The surface covered by this binder is a largely helical patch of a DUF6596 domain-containing protein from Micrococcales, rich in leucine and alanine, with polar and charged side chains around it. The binder is a helical miniprotein of 89 residues. Every structure and every effect on binding described here comes from computer prediction, not from a laboratory measurement.

The target: MLVAELLGDEPEAWGLAALLTFAQSRAPARASEPWPPIQEQDTALWDSRLIRQAEAFLHRAHRLGAPLGRFQLEAAIQSVHGDRKRTGRLDTGRLLQLYDGLIAVAPTQGAVAARAAVLAADK

The starting binder: SSYEDLLNIFKVHVKMLEKYAKNHPDDPELTEEVKGIAAIYDKAEKELKSKDGDDKKINELLAQLLKLFLKFYRTYDFPEILAESYPDV

Modelled complex:
């Protein structure tokens, strides 16, 4: 596929595409203001087709190998949240691993705070 | 098609970046970068809508657009823009 050839050697490009697609998949949950935090959102409102597409983009980034960059890690975090629509459960152990990786490569206040919130909710 | 799906995702994101730039008028470099991003998106959309659109050219424009997004987010804070544009990320 020609698109894969032109984009296929930049795993962070596919990671960013996945991240944007995950964000768009939850647009129906943001139709009314204020909208709830992601863990409180009704997953019935999330677009399954866009979730699957985002996961396909993330899988392409993973097959290119190399250490995960910030966008792939952010997209992987969104993938764990998206799994809640399928399983009804949030894999908090996996979230903590991904946040550890994200903070190691891109230590933002937002990432640190989000990791702390996952720890607090898990208890 | 995969081109249409990717263009729709990028369209939404370009519109959010345009809104973000409008909310930060004291940063003219932001405005110029977003204009450049939007221009490449517009070229890709026009090529896709053409009856004789060239798939290779559409792919090159989409790849160029994605690289511009990556470059943009090296300068601007991805979590801040996402929080303003996609508050649940």
């Amino acid at each position: 596929m020609l698109v894969a050839e032109l984009l296929g050697d930049e795993p962070e490009a596919w990671g960013l595409a996945a991240l944007l697609t995950f964000a768009q998949s939850r647009a129906p949950a943001r139709a009314s203001e204020p909208w709830p935090p992601i863990q409180e959102q009704d997953t019935a409102l999330w677009d399954s087709r866009l979730i699957r597409q985002a996961e396909a983009f993330l899988h392409r980034a993973h097959r290119l190998g190399a250490p995960l960059g910030r966008f792939q890690l952010e997209a992987a975090i969104q993938s764990v949240h998206g799994d809640r629509k399928r399983t009804g459960r949030l894999d908090t152990g996996r979230l903590l691993q991904l946040y550890d990786g994200l903070i190691a490569v891109a230590p933002t206040q937002g990432a640190v705070a989000a990791r702390a919130a996952v720890l607090a909710a898990d208890k | 098609s995969s081109y249409e799906d990717l263009l729709n995702i990028f369209k939404v994101h370009v519109k959010m970046l345009e809104k973000y730039a409008k909310n930060h008028p004291d940063d003219p470099e932001l405005t110029e970068e977003v204009k450049g991003i939007a221009a490449i998106y517009d070229k890709a959309e026009k090529e896709l809508k053409s009856k004789d659109g060239d798939d290779k050219k559409i792919n090159e424009l989409l790849a160029q657009l994605l690289k511009l997004f990556l470059k943009f987010y090296r300068t601007y804070d991805f979590p801040e823009i996402l929080a303003e544009s996609y508050p649940d990320v």

Each design makes one or more replacements in the current lead, the best binder so far, and is compared with it.

Against the target, Ile40Val/Phe69Leu/Leu70Val makes for a binder with about the same predicted affinity. Position 40, in helix 2, has no steady target contact either way. In helix 3, Leu69 only grazes the target's Leu16, where phenylalanine packed, and Val70 keeps Leu16 while giving up Glu12, Ala13 and Phe71. Smaller hydrophobic side chains seem tolerable here, but the starting binder stays in the lead.

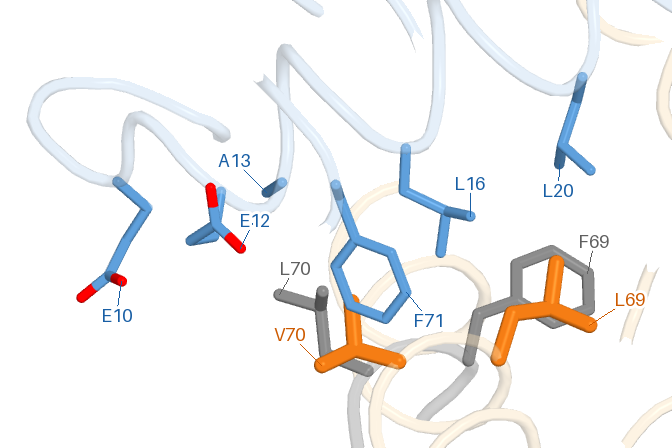
Leu70Val and Phe69Leu near the target's Ala13, Leu16 and Phe71, with old side chains in gray, new ones in orange and target residues in blue. Here and below, any dashes link polar atoms that lie close in one sampled model; only those that persist from model to model count as bonds in the text.

With Ile9Phe/Val12Ala/Phe69Thr, the modelled binder appears to hold the target far less tightly. Ile9 and Val12, in helix 1, had rested against the target's Leu20, Thr21 and Gln24, and Phe69 against Leu16. No reliable pose emerges, so added bulk at position 9 and lost packing at the other two are only possible causes.

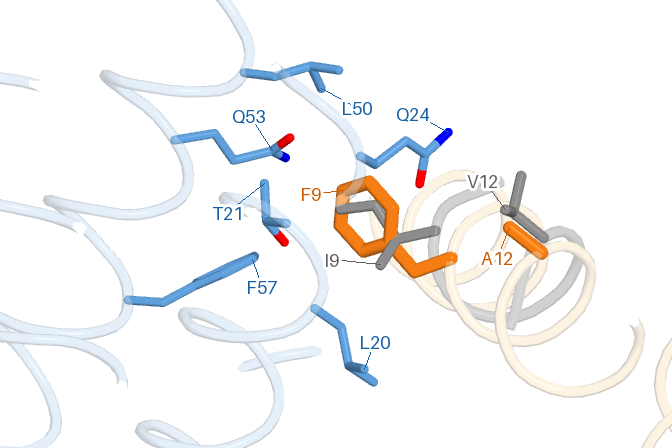
Ile9Phe and Val12Ala beside the target's Leu20, Thr21 and Gln24.

For Ile9Leu/Leu66Tyr, the predicted call is much worse. The binder's Leu66 had nestled against the target's Leu7 and Ala13, a nonpolar spot that may lack room for a ring and its hydroxyl. The altered branching at position 9 could matter too, and there is no dependable pose to settle it.

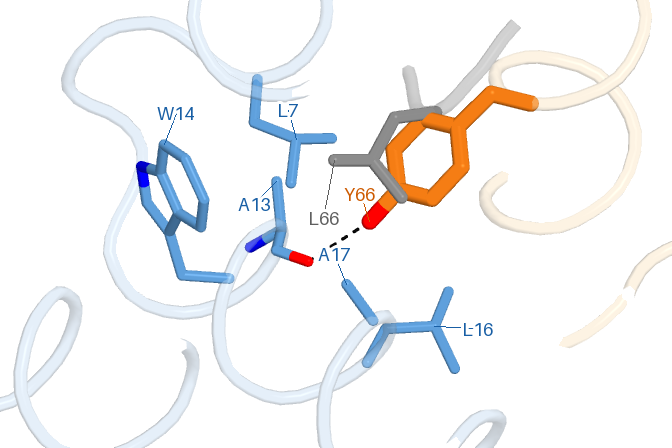
Leu66Tyr among the target's Leu7, Ala13 and Ala17.

Once Asp55Ile is introduced, the computed interaction persists essentially unaltered. The aspartate, in helix 3, only brushed the target's Leu2, and isoleucine finds no lasting partner. A greasy side chain presumably earns nothing without a surface to cover, and the lead keeps Asp55.

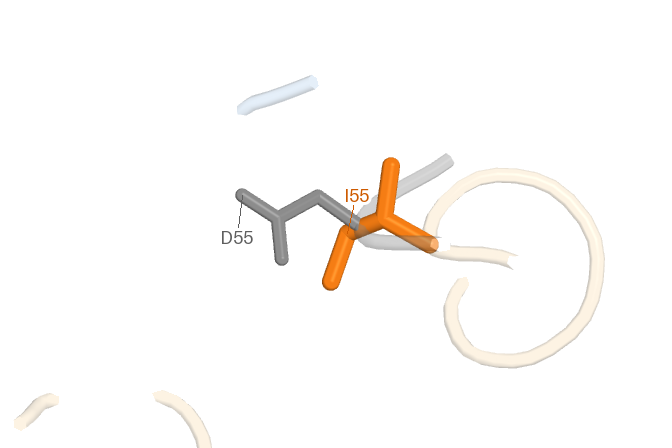
Asp55Ile, with no target residue close enough to be drawn.

With Ala63Pro/Tyr73Arg/Asp88Arg in place, the target is predicted to be engaged worse than by the current lead, and the pose is uncertain. Each replacement carries a plausible cost. Proline may distort helix 3 where Ala63 met the target's Leu6, and Arg73 removes a ring that packed on Phe71. Arg88 reverses a charge in the binder's tail that had paired with the target's Arg26 and Arg30.

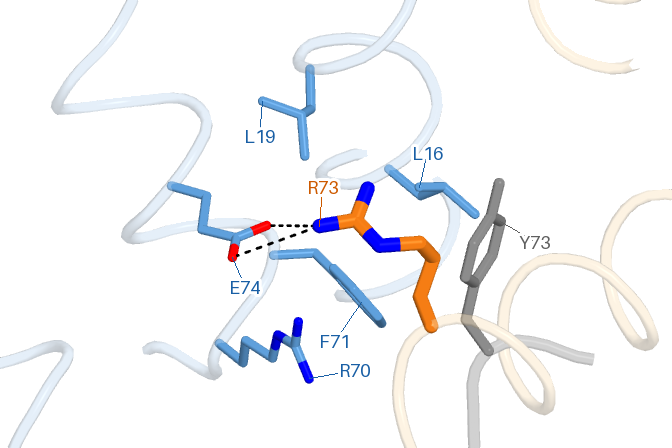
Tyr73Arg near the target's Leu16, Arg70 and Phe71.

With Asp5Ala/Asn59Ser introduced, predicted affinity rises, and this design becomes the current lead. Ala5 gives up a salt bridge to the target's Arg49 and merely skims Gln53. Ser59 hydrogen-bonds to the backbone of the target's Met1, where asparagine had packed on Leu2 and Leu6, and the binder's Leu62 gains contact with Val3. The smaller residue may let helix 3 settle against the start of the target chain, though neither replacement is tested alone.

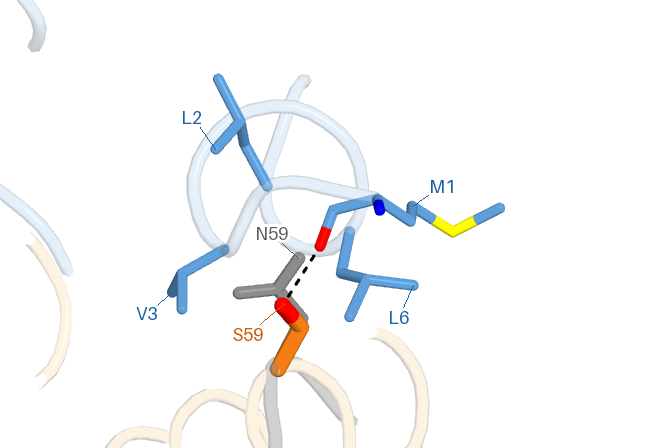
Asn59Ser beside the target's Met1, Leu2, Val3 and Leu6.

Against the target, Tyr3Phe/Leu82His makes for an essentially unchanged binder in the prediction. Losing the hydroxyl at position 3 removes a hydrogen bond to the backbone of the target's Met1, and His82 loses leucine's faint contact with Ala23. The pose shifts and the binder's Glu84 pairs with the target's Arg30, which may offset the losses. The lead stands.

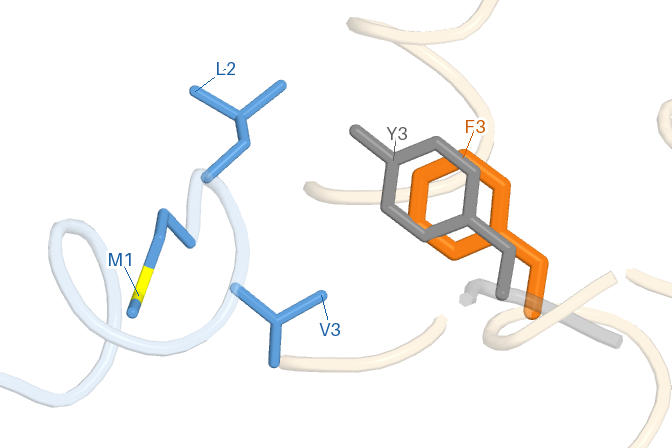
Tyr3Phe next to the target's Met1, Leu2 and Val3.

With Pro87Arg, the binder is expected to bind just about as tightly. Like proline, the arginine lies against the target's Trp35, and it adds a backbone hydrogen bond there and a salt bridge to Glu33. Such links from a loop may be too exposed to water to pay, and the replacement is not kept.

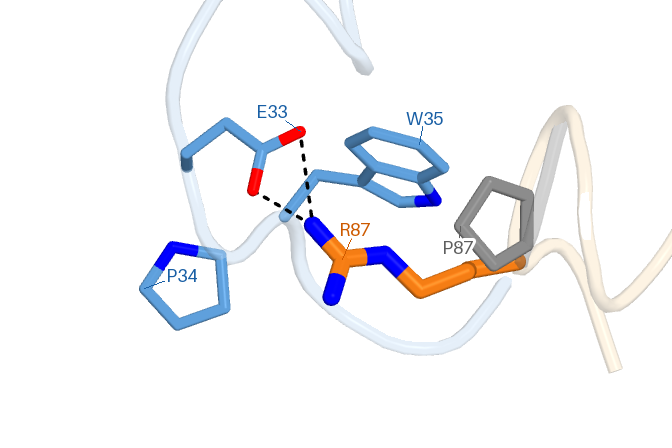
Pro87Arg alongside the target's Glu33, Pro34 and Trp35.

For Leu17Ala/Lys67Arg/Tyr73His, the computed call is far worse. The pose moves, Arg67 lacks lysine's contact with the target's Leu7, and His73 keeps Phe71 but loses Leu16, while making a backbone hydrogen bond to Arg70. The binder's Leu17 had no steady target contact, so any harm from shrinking it would likely be indirect, perhaps through the binder's own fold.

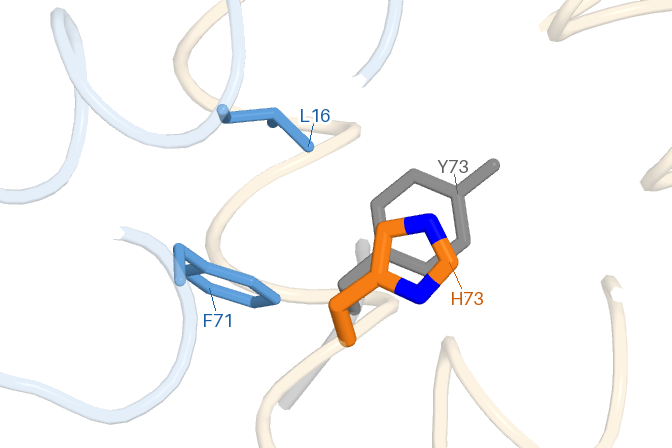
Tyr73His with the target's Leu16 and Phe71.

Once Ile9Asn/Asp55Pro/Ala63Arg is introduced, the modelled interaction weakens. Asn9 hydrogen-bonds to the target's Thr21 and still touches Leu20, but loses isoleucine's contacts with Gln24. Arg63 hardly reaches the target's Leu6, whereas alanine fitted against both Leu6 and Leu7. Pro55 stays off the interface, and the pose shifts. Polar groups may be poor substitutes at these two packing sites.

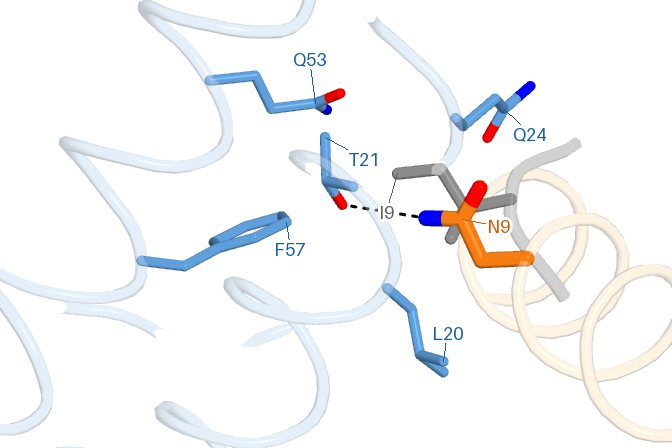
Ile9Asn facing the target's Leu20, Thr21 and Gln24.

With Phe10Asn/Leu70Phe in place, predicted engagement is much poorer than with the current lead, and no trustworthy pose is found. The binder's Phe10 had covered the target's Leu20, while Leu70 sat among Glu12, Ala13, Leu16 and Phe71. Lost hydrophobic cover at the first site or crowding at the second could be responsible.

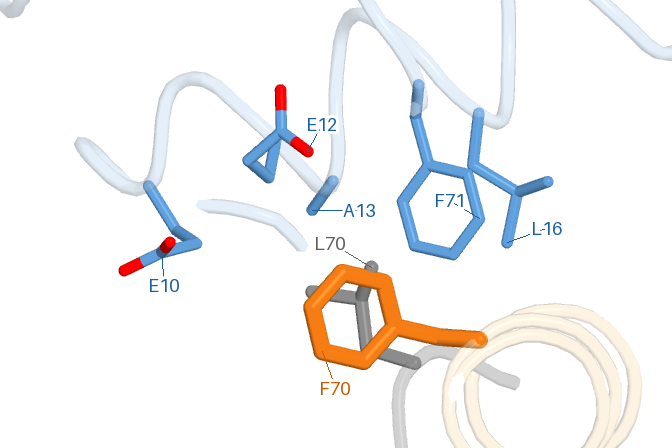
Leu70Phe amid the target's Glu12, Ala13, Leu16 and Phe71.

With Tyr73His/Ala83Arg introduced, computed affinity goes up, and both replacements are carried forward. This time histidine preserves tyrosine's packing on the target's Leu16 and Phe71, so a smaller ring seems sufficient. Arg83, in helix 4, reaches the target's Gly110, where alanine had no steady contact, and the binder's Leu66 picks up Ala17. Neither replacement can claim the gain alone.

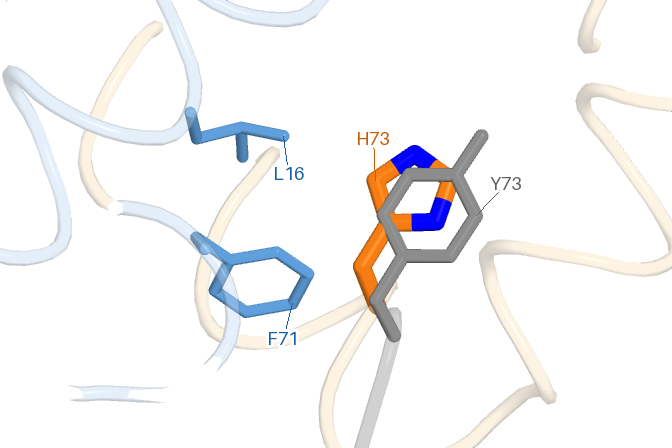
Tyr73His against the target's Leu16 and Phe71.

Against the target, Leu6Val/Asp88Tyr makes for a far worse predicted binder. Shortening the binder's Leu6 takes it off the target's Phe57. Tyr88 forfeits the aspartate's salt bridges to Arg26 and Arg30 and its hydrogen bond to Gln41, with no steady contact in return. The pose shifts, and either loss could be behind the drop.

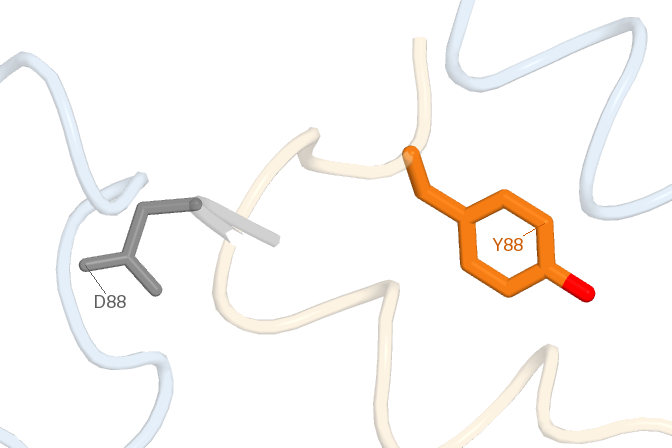
Asp88Tyr with the old binder laid onto the new pose, and no target residue close enough to be drawn.

With Lys67Arg alone, the modelled binder appears to bind more tightly, and it takes the lead. Arginine keeps lysine's packing on the target's Leu7 and adds a hydrogen bond to the backbone of Leu6, probably thanks to its longer reach and broad guanidinium group. Since Lys67Arg and Tyr73His now both belong to the lead, Leu17Ala is the main suspect in their earlier joint setback.

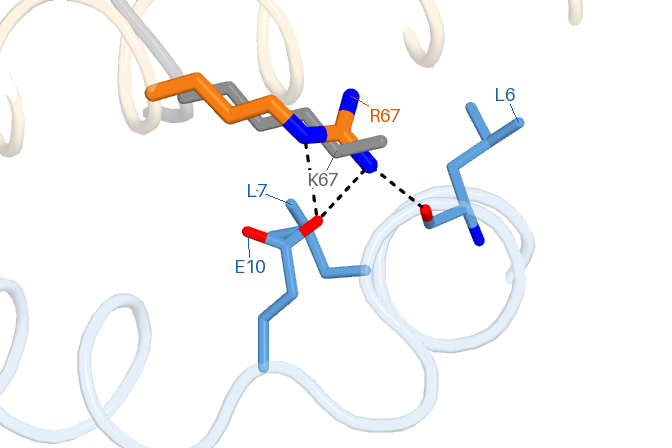
Lys67Arg beside the target's Leu6, Leu7 and Glu10.

For Arg67Met/Leu70Ile/Leu82Asp, the predicted call is worse. Methionine touches the target's Glu10 but cannot donate arginine's hydrogen bond, and it leaves Leu7. Ile70 retains most of leucine's contacts, while Asp82 loses a marginal one with Ala23. Given the previous design, losing Arg67 is a likely contributor.

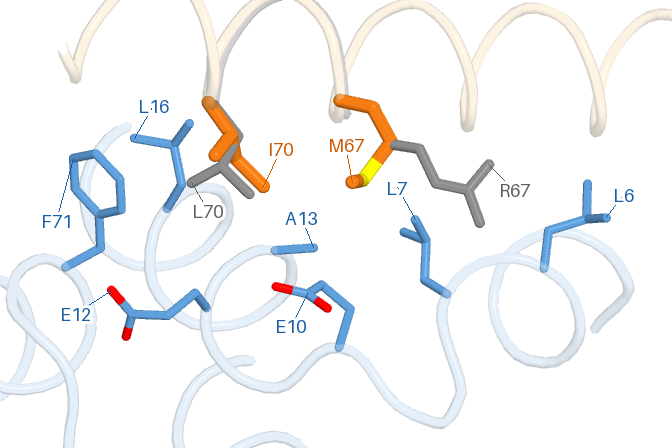
Leu70Ile and Arg67Met near the target's Leu7, Glu10, Ala13 and Leu16.

Once Tyr3Phe/Ile9Gln/Leu70Asn is introduced, the computed interaction weakens sharply and the binder changes pose. Phe3 stays on the target's Val3. Gln9 hydrogen-bonds to Gln24 but trades Thr21 and Phe57 for Ala17 and Leu20, while Asn70 lets go of Ala13 and Leu16. Tyr3Phe was part of a neutral design earlier, so the two amides, placed on largely nonpolar surfaces, are the likelier cause.

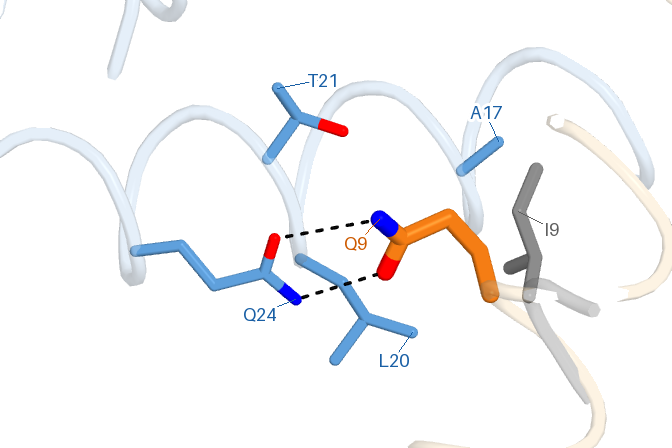
Ile9Gln near the target's Ala17, Leu20, Thr21 and Gln24, with the old binder laid onto the new pose.

With Val12Ile/Leu70Val/Tyr86Glu in place, the target is predicted to be engaged better, and this becomes the current lead. Ile12 packs on the target's Gln24 as valine did, and Val70 keeps Ala13 and Leu16 but releases Glu12 and Phe71. Glu86 leaves Arg30 and only grazes Trp35, while the binder's Arg67 gains contact with Glu10. These contacts do not clearly explain the improvement.

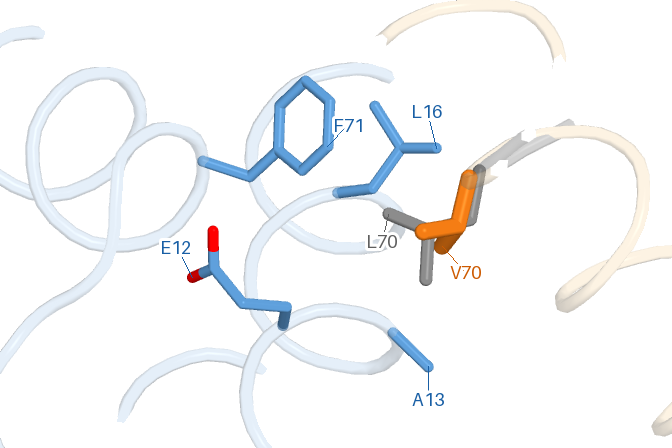
Leu70Val near the target's Glu12, Ala13, Leu16 and Phe71.

With Glu60Ile/Phe69Leu introduced, predicted affinity holds about steady, so neither is adopted. Position 60 skims the target's Leu6 before and after, and position 69 stays in only light contact with Leu16. Both seem too peripheral in this pose to matter much.

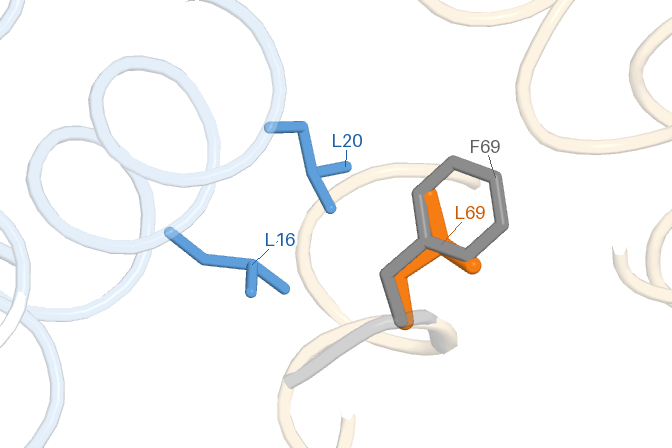
Phe69Leu near the target's Leu16 and Leu20.

The best design overall carries Asp5Ala/Val12Ile/Asn59Ser/Lys67Arg/Leu70Val/Tyr73His/Ala83Arg/Tyr86Glu. It is predicted to bind far better than the starting binder, with a confidently modelled interface.

Its sequence: SSYEALLNIFKIHVKMLEKYAKNHPDDPELTEEVKGIAAIYDKAEKELKSKDGDDKKISELLAQLLRLFVKFHRTYDFPEILRESEPDV

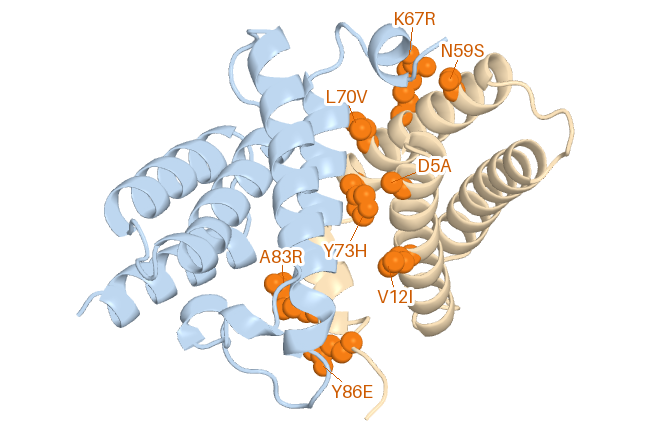
The whole final complex, with the target in pale blue, the binder in pale orange and side chains that differ from the start as orange spheres.

The predictions favor a binder that lays compact, mostly nonpolar side chains along this target's helices. In binder helix 3, that means a small residue at 59 by the target's Leu2, Leu62 on Val3, Ala63 on Leu6 and Leu7, and Leu66 on Leu7, Ala13 and Ala17. Position 70 suits valine or leucine, and 73 a ring such as histidine, both against the target's Leu16. The clearest single gain is Arg67, which bonds to the backbone of the target's Leu6 and, in the best design, forms a salt bridge with Glu10.

In binder helix 1, the favored arrangement has Leu6 and Ile9 on the target's Phe57, Ile9 also on Thr21, Ile12 on Gln24 and His13 on Leu20. Farther along, the binder's Asp77 pairs with the target's Arg70, and Phe78 covers Leu19, Leu20 and Ala23.

The predictions disfavor replacing the binder's Ile9, putting proline or arginine at 63, bulky rings at 66 or 70, or an amide at 10 or 70, and shrinking Leu6 or Leu17. Both designs that replace Asp88 also fare worse, although it is not among the best design's main contacts. All these warnings come from combined replacements and so remain tentative, whereas extra hydrophobicity at 55 and extra polar contacts at 87, each tried alone, bring no predicted benefit.